# A nanobody against the DUF4031 domain: reading a mixed-charge site

The site poses a chemical problem: acidic and basic side chains crowd together, with small greasy patches between them. A binder must give each charge a suitable partner and still bury enough nonpolar surface. The target is a DUF4031 domain-containing protein, and the binder is a nanobody.

Target sequence: MTVYVDSLMSRGWKMRGHSVKNCHMFTDGDISELHDMAEAIGMKRSWFQNKRVPHYDLREVRRNDAIKLGAVSVTNREAVLIWRKMK

Starting nanobody sequence: EVQLAESGGGLVEPGGSLRLSCAASGRTFDIDGMGWGRQAPGKQRELVATISRRGITRYVDSVKGRFTISRDNAKNTVYLQMNSLKPEDTAVYYCNANPENGNDQDDISWGQGTQVTVSS

This is the structural model for those sequences.
Amino acid sequence: MTVYVDSLMSRGWKMRGHSVKNCHMFTDGDISELHDMAEAIGMKRSWFQNKRVPHYDLREVRRNDAIKLGAVSVTNREAVLIWRKMK
Amino acid sequence: EVQLAESGGGLVEPGGSLRLSCAASGRTFDIDGMGWGRQAPGKQRELVATISRRGITRYVDSVKGRFTISRDNAKNTVYLQMNSLKPEDTAVYYCNANPENGNDQDDISWGQGTQVTVSS
């Protein structure tokens, strides 16, 4: 069971005058593992996106924390391949 | 509007132990997760350990089995028990707190830090 983070991408938003990048954090395993990682890195449960691919949107600091705690960094292409298997 | 005050740092020999404390004050009902980071001279601050409001703990690999994070929610205090200390653990240790009701995941409160030095 693995928690993944894809690449940071700018989506045109700014925060206090700075461009904001985010990535997706998701799992191909038990959803409880995704929620446990999110809690460990200080993400709020209400930020969970319960969509076709359940995920959290992470900014740079949280993405770095997730990787330090064992999340696997993947390219966006690799993420799409994983998402296809999660049908 | 949460203030964090670390204590318990010092000079210790390799193999020794220290216990860090971090007391939160101010808007403490806004605290969700808490944690510890550290910064050695010339390096970026790195994550050490985190603890959720419900007590779920996580550690970076370099400290697993040696460090234990805990919290006392009634006192709004987080602790870091550091055993089997090594020279590479030398750093300023900072505690942090994540806001309960924040809309910005980058809005993290950090303390002023406490120096830990592990040296023969």
């Amino acid at each position: 069971m693995t928690v993944y983070v894809d690449s940071l991408m700018s989506r045109g938003w700014k925060m206090r005058g700075h461009s904001v990048k985010n990535c997706h954090m998701f799992t191909d395993g038990d959803i409880s593992e995704l929620h446990d990682m999110a809690e460990a890195i200080g993400m709020k449960r209400s930020w969970f996106q319960n969509k076709r691919v359940p995920h959290y949107d992470l900014r740079e600091v949280r993405r770095n924390d997730a990787i330090k705690l064992g999340a696997v960094s993947v390219t966006n292409r690799e993420a799409v391949l994983i998402w296809r298997k999660m049908k | 509007e949460v203030q964090l005050a670390e204590s318990g740092g010092g000079l210790v020999e390799p193999g020794g132990s220290l216990r860090l404390s971090c007391a939160a004050s101010g808007r403490t009902f806004d605290i969700d997760g808490m944690g510890w980071g550290r910064q050695a001279p010339g390096k970026q601050r790195e994550l050490v350990a985190t603890i959720s409001r419900r007590g779920i703990t996580r550690y970076v690999d370099s400290v697993k089995g040696r460090f234990t994070i805990s919290r006392d929610n009634a006192k709004n205090t987080v602790y870091l028990q550091m055993n089997s200390l090594k020279p590479e653990d030398t750093a300023v240790y900072y505690c942090n707190a994540n806001p309960e009701n924040g809309n910005d995941q980058d809005d993290i409160s950090w303390g002023q830090g406490t120096q830990v030095t592990v040296s023969s």

Numbering runs sequentially along each chain. On the target, R16, K44, R59, R62 and K68 supply positive charge, D36, E39 and D65 supply negative charge, and M37, A40, W47, L58 and L69 offer nonpolar surface. The binder meets them mainly through CDR2 and CDR3.

All structures and binding changes here are computed: a structure prediction model judged each interface, and nothing was tested at the bench. Each design is compared with the reference, the best design so far, and replaces it only if predicted to bind better. Try answering each question before reading on.

## CDR3 acid and CDR2 floor

Q: Is the D104E design, mutated in the binder's CDR3, likely to gain or lose affinity for the target?

A: It is predicted to lose affinity, so the reference stays. D104 forms salt bridges with the target's R16 and R59. E104 keeps the charge, but its modelled placement is too uncertain to read. The longer side chain may suit this spot less well.

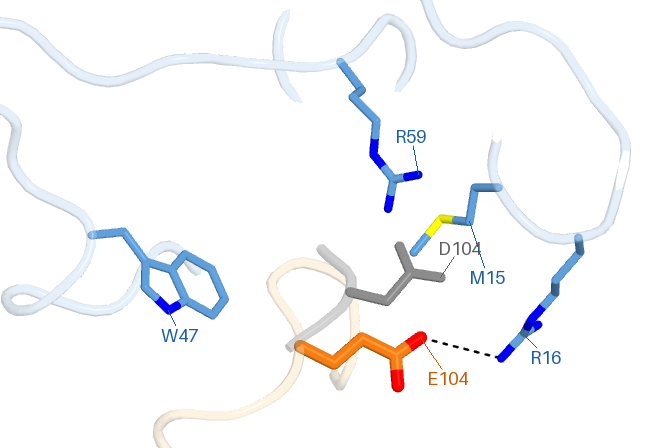
Close-up of D104E, with the old side chain gray, the new one orange, and the target's M15, R16, W47 and R59 blue. Each close-up shows one of several predicted models, with close polar atoms joined by dashes; only those that persist from model to model count as bonds in the text.

Q: Which direction does binding move with S52N, in CDR2?

A: Downward, by prediction, and the reference is kept. S52 hydrogen-bonds to the target's E39 and packs against it. No reliable position emerges for N52. Its amide is bulkier than serine's hydroxyl, which may be the difficulty.

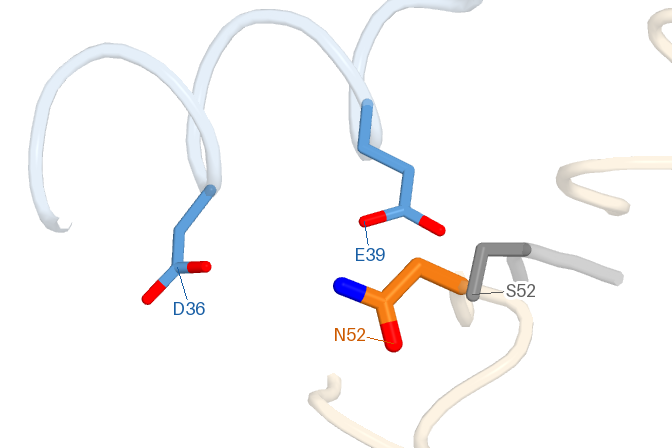
Close-up of S52N beside the target's D36 and E39.

Q: Does I56V, also in CDR2, leave the target bound more firmly than the reference does?

A: No, just as firmly, according to the model, and the reference does not change. I56 only grazes the target's D36 and E39, while V56 packs on D36. Elsewhere, D32 and T50 gain packing on E39 and A40, but D32 loses its salt bridge with K44, and T50 and S52 lose hydrogen bonds. These gains and losses may roughly cancel.

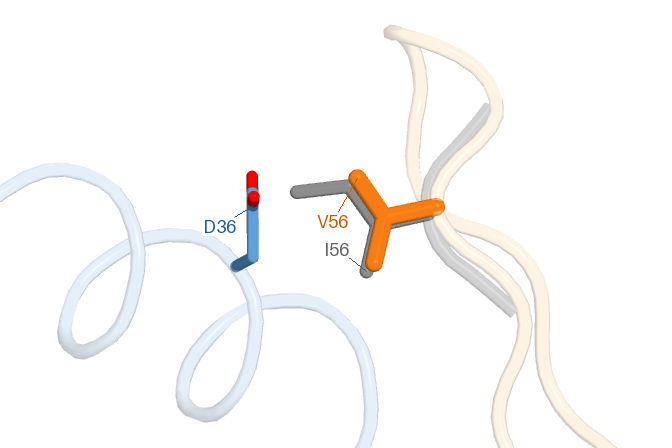
Close-up of I56V near the target's D36, with the old binder laid onto the new pose.

## CDR3 along the R59 to R62 stretch

Q: Would swapping the reference for the N101E/D106E design, with both mutations in CDR3, improve the hit?

A: No, it is a predicted setback, and the reference holds its place. N101 makes only slight contact with the target's K44, whereas D106 packs on R59 and forms a salt bridge with it. Neither new side chain has a dependable modelled position. The mutations were made together, so the loss cannot be assigned to either one.

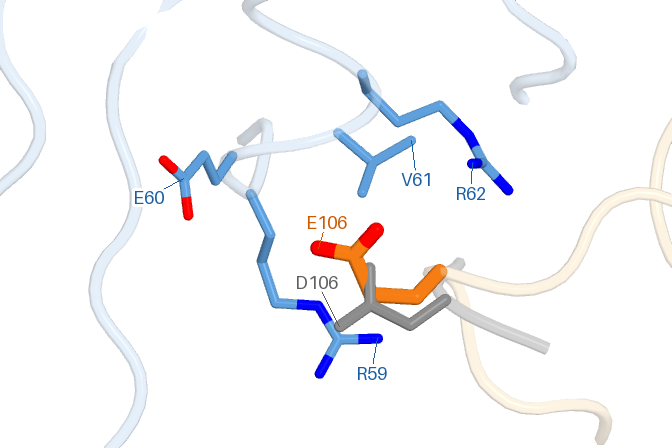
Close-up of D106E, from the N101E/D106E design, near the target's R59, E60, V61 and R62.

Q: If I108E, late in CDR3, were the only difference from the reference, would binding remain the same?

A: No, it would be expected to decrease, and the reference remains. I108 packs on the target's R62. An acid there might seem a natural partner for arginine, yet E108 gets no trustworthy placement. Losing a nonpolar side chain probably costs more than the new charge returns.

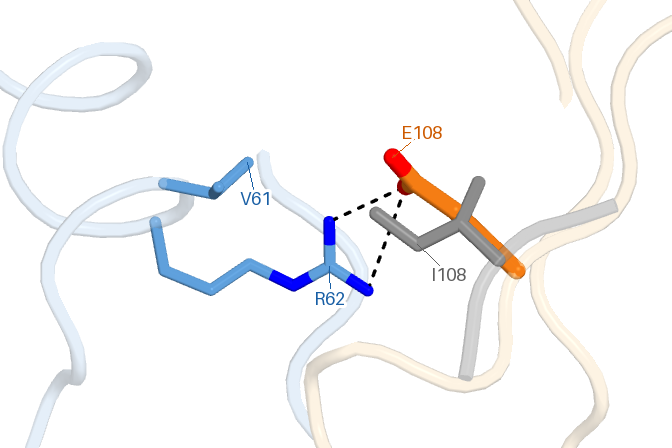
Close-up of I108E beside the target's V61 and R62.

Q: Keep, cut or indifferent: R54V/D104E, one mutation in CDR2 and one in CDR3?

A: Cut; binding is predicted to worsen, and the reference carries on. R54 has only light contact with the target's E39, while D104 holds R16 and R59 by salt bridges. The model cannot place either replacement with confidence. D104E also lost alone, so it may account for much of this result; R54V's own effect stays unknown.

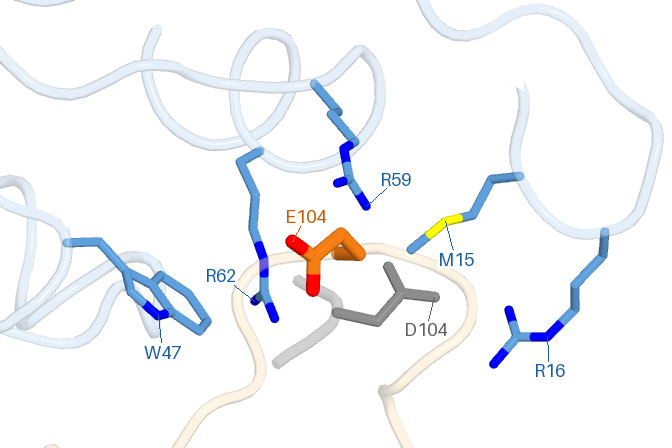
Close-up of D104E, from the R54V/D104E design laid onto the earlier design's pose, near the target's M15, R16, W47, R59 and R62.

Q: Is D104Y likely to gain or lose affinity?

A: Lose, in the model's view, so the reference is unchanged. The aspartate's salt bridges with the target's R16 and R59 need a negative charge, which tyrosine lacks. That is the likeliest reason, although Y104's own position is unclear.

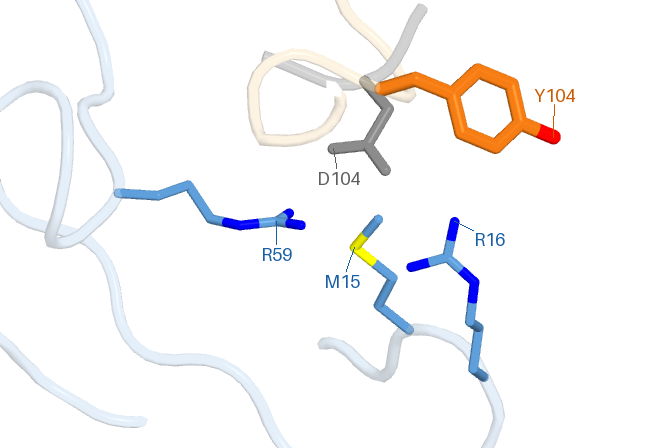
Close-up of D104Y near the target's M15, R16 and R59.

## Where CDR2 and CDR3 reach the flanks

Q: Which direction does binding move with Y59Q/I108V, a CDR2 mutation joined to a CDR3 one?

A: Upward, by prediction, and this design becomes the new reference. Position 59 touches the target's L69 only lightly before and after. V108 stays nonpolar but has less contact with R62 than I108 had. Elsewhere, E46 gains a salt bridge with K68, and T50 now packs on A40. Those gains may explain the improvement, but neither mutation can claim it alone.

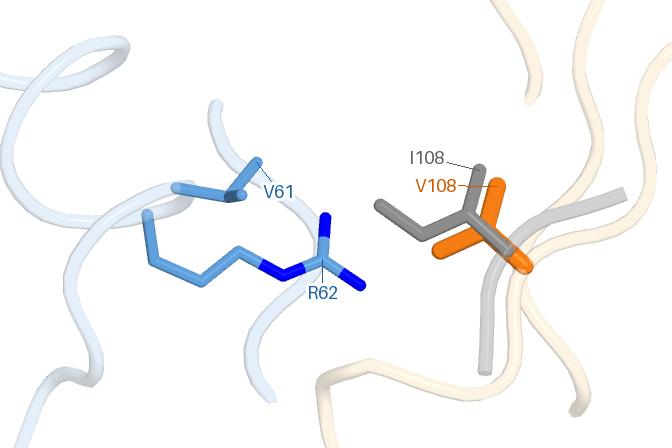
Close-up of I108V, from the Y59Q/I108V design, near the target's V61 and R62.

Q: Does R58F, in CDR2, leave the target bound more firmly than the new reference does?

A: No, far less firmly, the model predicts, and the reference stays. R58 packs on the target's A40 and L69. Phenylalanine could in principle suit such nonpolar neighbors, but no credible position is found for it, and the contacts do not explain so large a loss.

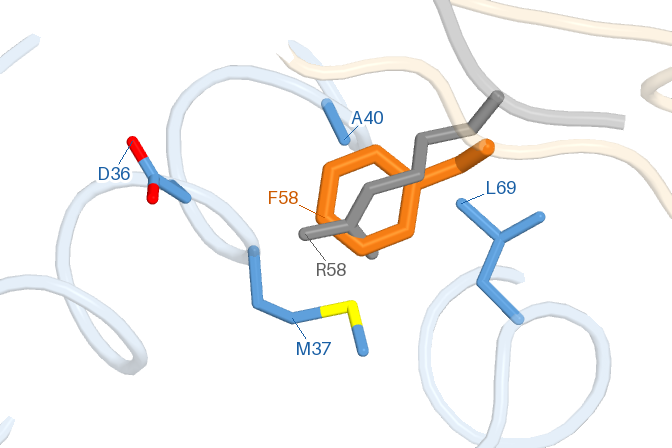
Close-up of R58F near the target's D36, M37, A40 and L69.

Q: Would swapping the reference for the N98T design, mutated early in CDR3, be an improvement?

A: No, a setback by prediction, so the reference is retained. N98 hydrogen-bonds to the target's R62; T98 makes only faint contact with G42, K44 and R62. T50's packing on A40 and E100's backbone hydrogen bond to K44 also disappear. Losing the bond to R62 is a plausible cause.

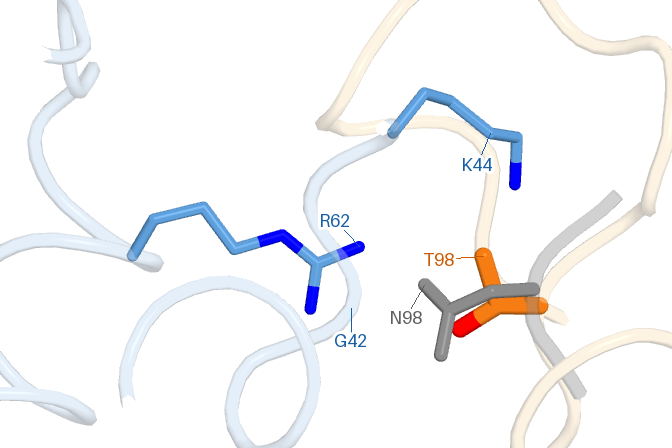
Close-up of N98T near the target's G42, K44 and R62.

Q: If T50N, at the start of CDR2, were the only difference, would binding remain the same?

A: No, it would be expected to decrease greatly, and the reference stands. T50 both hydrogen-bonds to the backbone of the target's A40 and packs on that residue. N50 has no well-defined modelled position. Asparagine is polar but lacks threonine's methyl group, which may matter beside alanine.

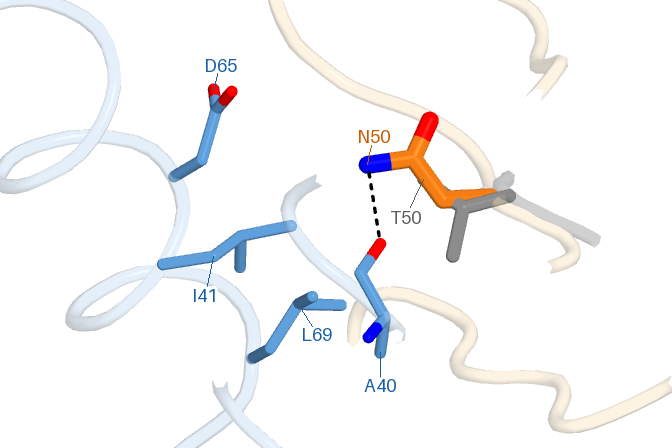
Close-up of T50N near the target's A40, I41, D65 and L69.

Q: Keep, cut or indifferent: N98W?

A: Cut; predicted binding worsens, and the reference is kept. W98 packs on the target's I41, G42 and R62, but the hydrogen bond to R62 goes. So do T50's packing on A40 and E100's backbone hydrogen bond to K44. More surface contact apparently does not make up for the lost polar contacts.

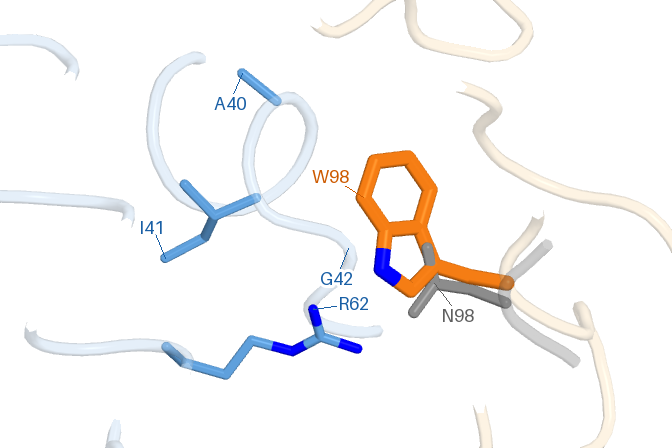
Close-up of N98W near the target's A40, I41, G42 and R62.

## CDR2 over the D36 to A40 helix

Q: Is S52T likely to gain or lose affinity?

A: Gain, according to the model, and S52T joins the reference. S52 touches E39 on the target; T52 packs on both D36 and E39. G33 gains a backbone hydrogen bond to E39. There are costs: salt bridges from E46 to K68 and from R54 to E39 are lost, as is T50's hydrogen bond, and D32 now sits near the like-charged E39. Threonine's added methyl group probably helps the packing.

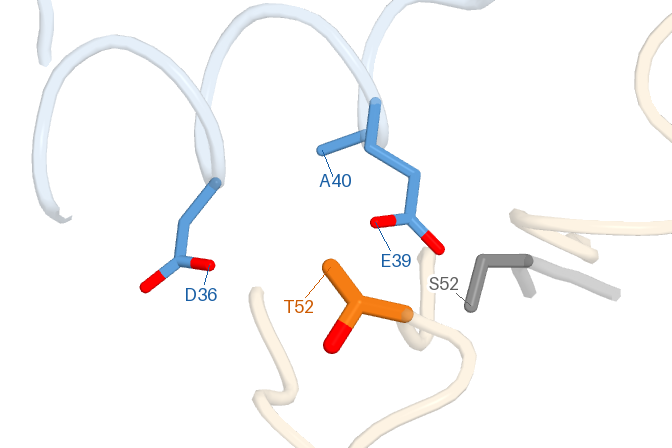
Close-up of S52T near the target's D36, E39 and A40.

Q: Which direction does binding move with R53F/R58L, both in CDR2?

A: Sharply downward, by prediction, so the reference stays put. R53 makes a backbone hydrogen bond to the target's E39, and R58 packs on D36, M37 and L69. Neither replacement is placed reliably. The contacts do not explain the size of the drop, nor which mutation drives it.

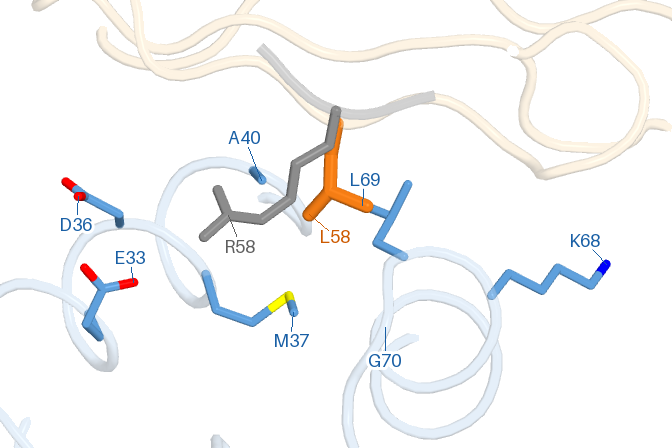
Close-up of R58L, from the R53F/R58L design laid onto the earlier design's pose, near the target's E33, D36, M37, A40, K68, L69 and G70.

Q: Does R58F, now made beside T52, leave the target bound more firmly than the reference does?

A: Yes, more firmly, the model predicts, and F58 enters the reference. R58 already packs on the target's D36, M37 and L69; F58 keeps those contacts and adds A40. T50 regains its hydrogen bond to A40's backbone, and I56 packs on D36. An aromatic ring probably suits the nonpolar neighbors. The same mutation failed beside S52, so its effect depends on its surroundings.

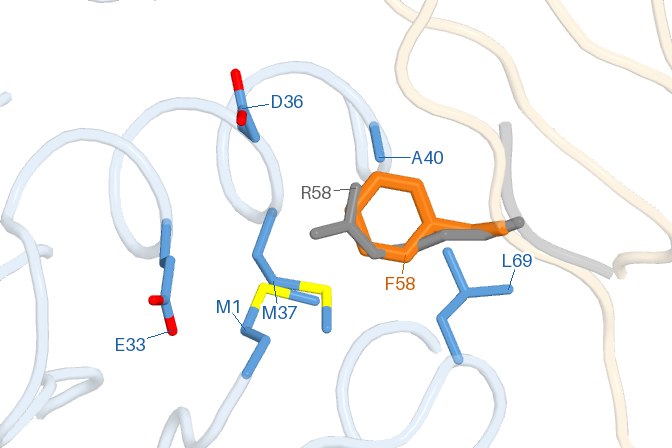
Close-up of R58F in the design carrying T52, near the target's M1, E33, D36, M37, A40 and L69.

## CDR3 beside K44

Q: Would swapping the reference for the P99D/E100R design, in CDR3, improve the hit?

A: No, it is a lateral change by prediction, and the reference stays. Both original residues touch the target's K44 only lightly. D99 does the same, while R100 gains a backbone hydrogen bond to K44. That small gain apparently carries little weight.

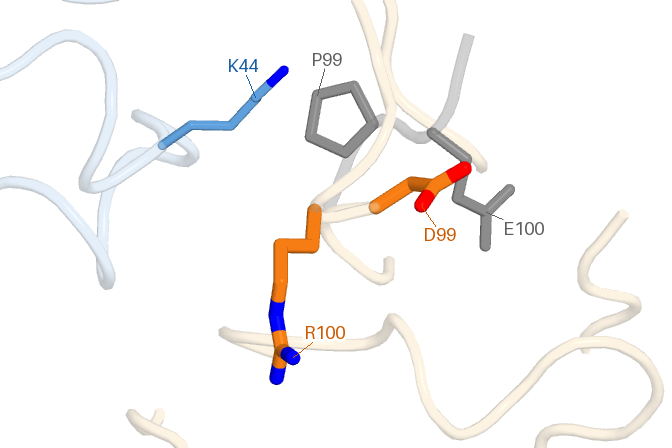
Close-up of P99D/E100R near the target's K44, with the old binder laid onto the new pose.

## What this site asks of a binder

The best design carries S52T, R58F, Y59Q and I108V. It is predicted to bind far better than the start, though confidence in its modelled interface is only moderate.

Final nanobody sequence: EVQLAESGGGLVEPGGSLRLSCAASGRTFDIDGMGWGRQAPGKQRELVATITRRGITFQVDSVKGRFTISRDNAKNTVYLQMNSLKPEDTAVYYCNANPENGNDQDDVSWGQGTQVTVSS

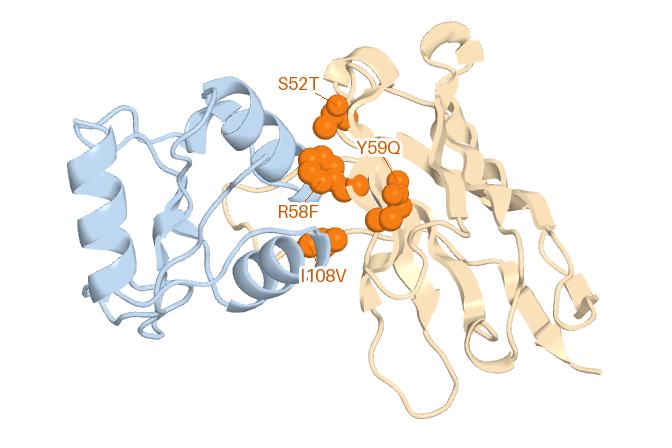
The whole final complex, target pale blue and binder pale orange, with the side chains that differ from the start as orange spheres.

In CDR2, the predictions favor threonine at 50 and 52: a small side chain with both a hydroxyl and a methyl group, set against the target's D36, E39 and A40. Asparagine loses at both positions. Position 58 can take phenylalanine over D36, M37, A40 and L69, but only the version beside T52 gains. Leucine there is untested alone.

In CDR3, keep aspartate at 104, where both glutamate and tyrosine lose. In the final model it pairs with the target's R59 and packs on M15. D106 also pairs with R59, and D106E remains in doubt because it was tried only with N101E. Q105 was never varied, but it makes the broadest contacts, reaching M43, W47, L58, R59 and R62, so leaving it alone is sensible. Asparagine at 98 is favored over threonine and tryptophan, although its bond to R62 is not among the final model's main contacts. Position 108 appears to want a nonpolar side chain: glutamate loses, while valine appears in a winning pair.

Avoid assuming that an opposite charge or a larger surface will pay by itself; I108E and N98W are both predicted to lose. Finally, retest a promising mutation when its neighbors change, as R58F shows.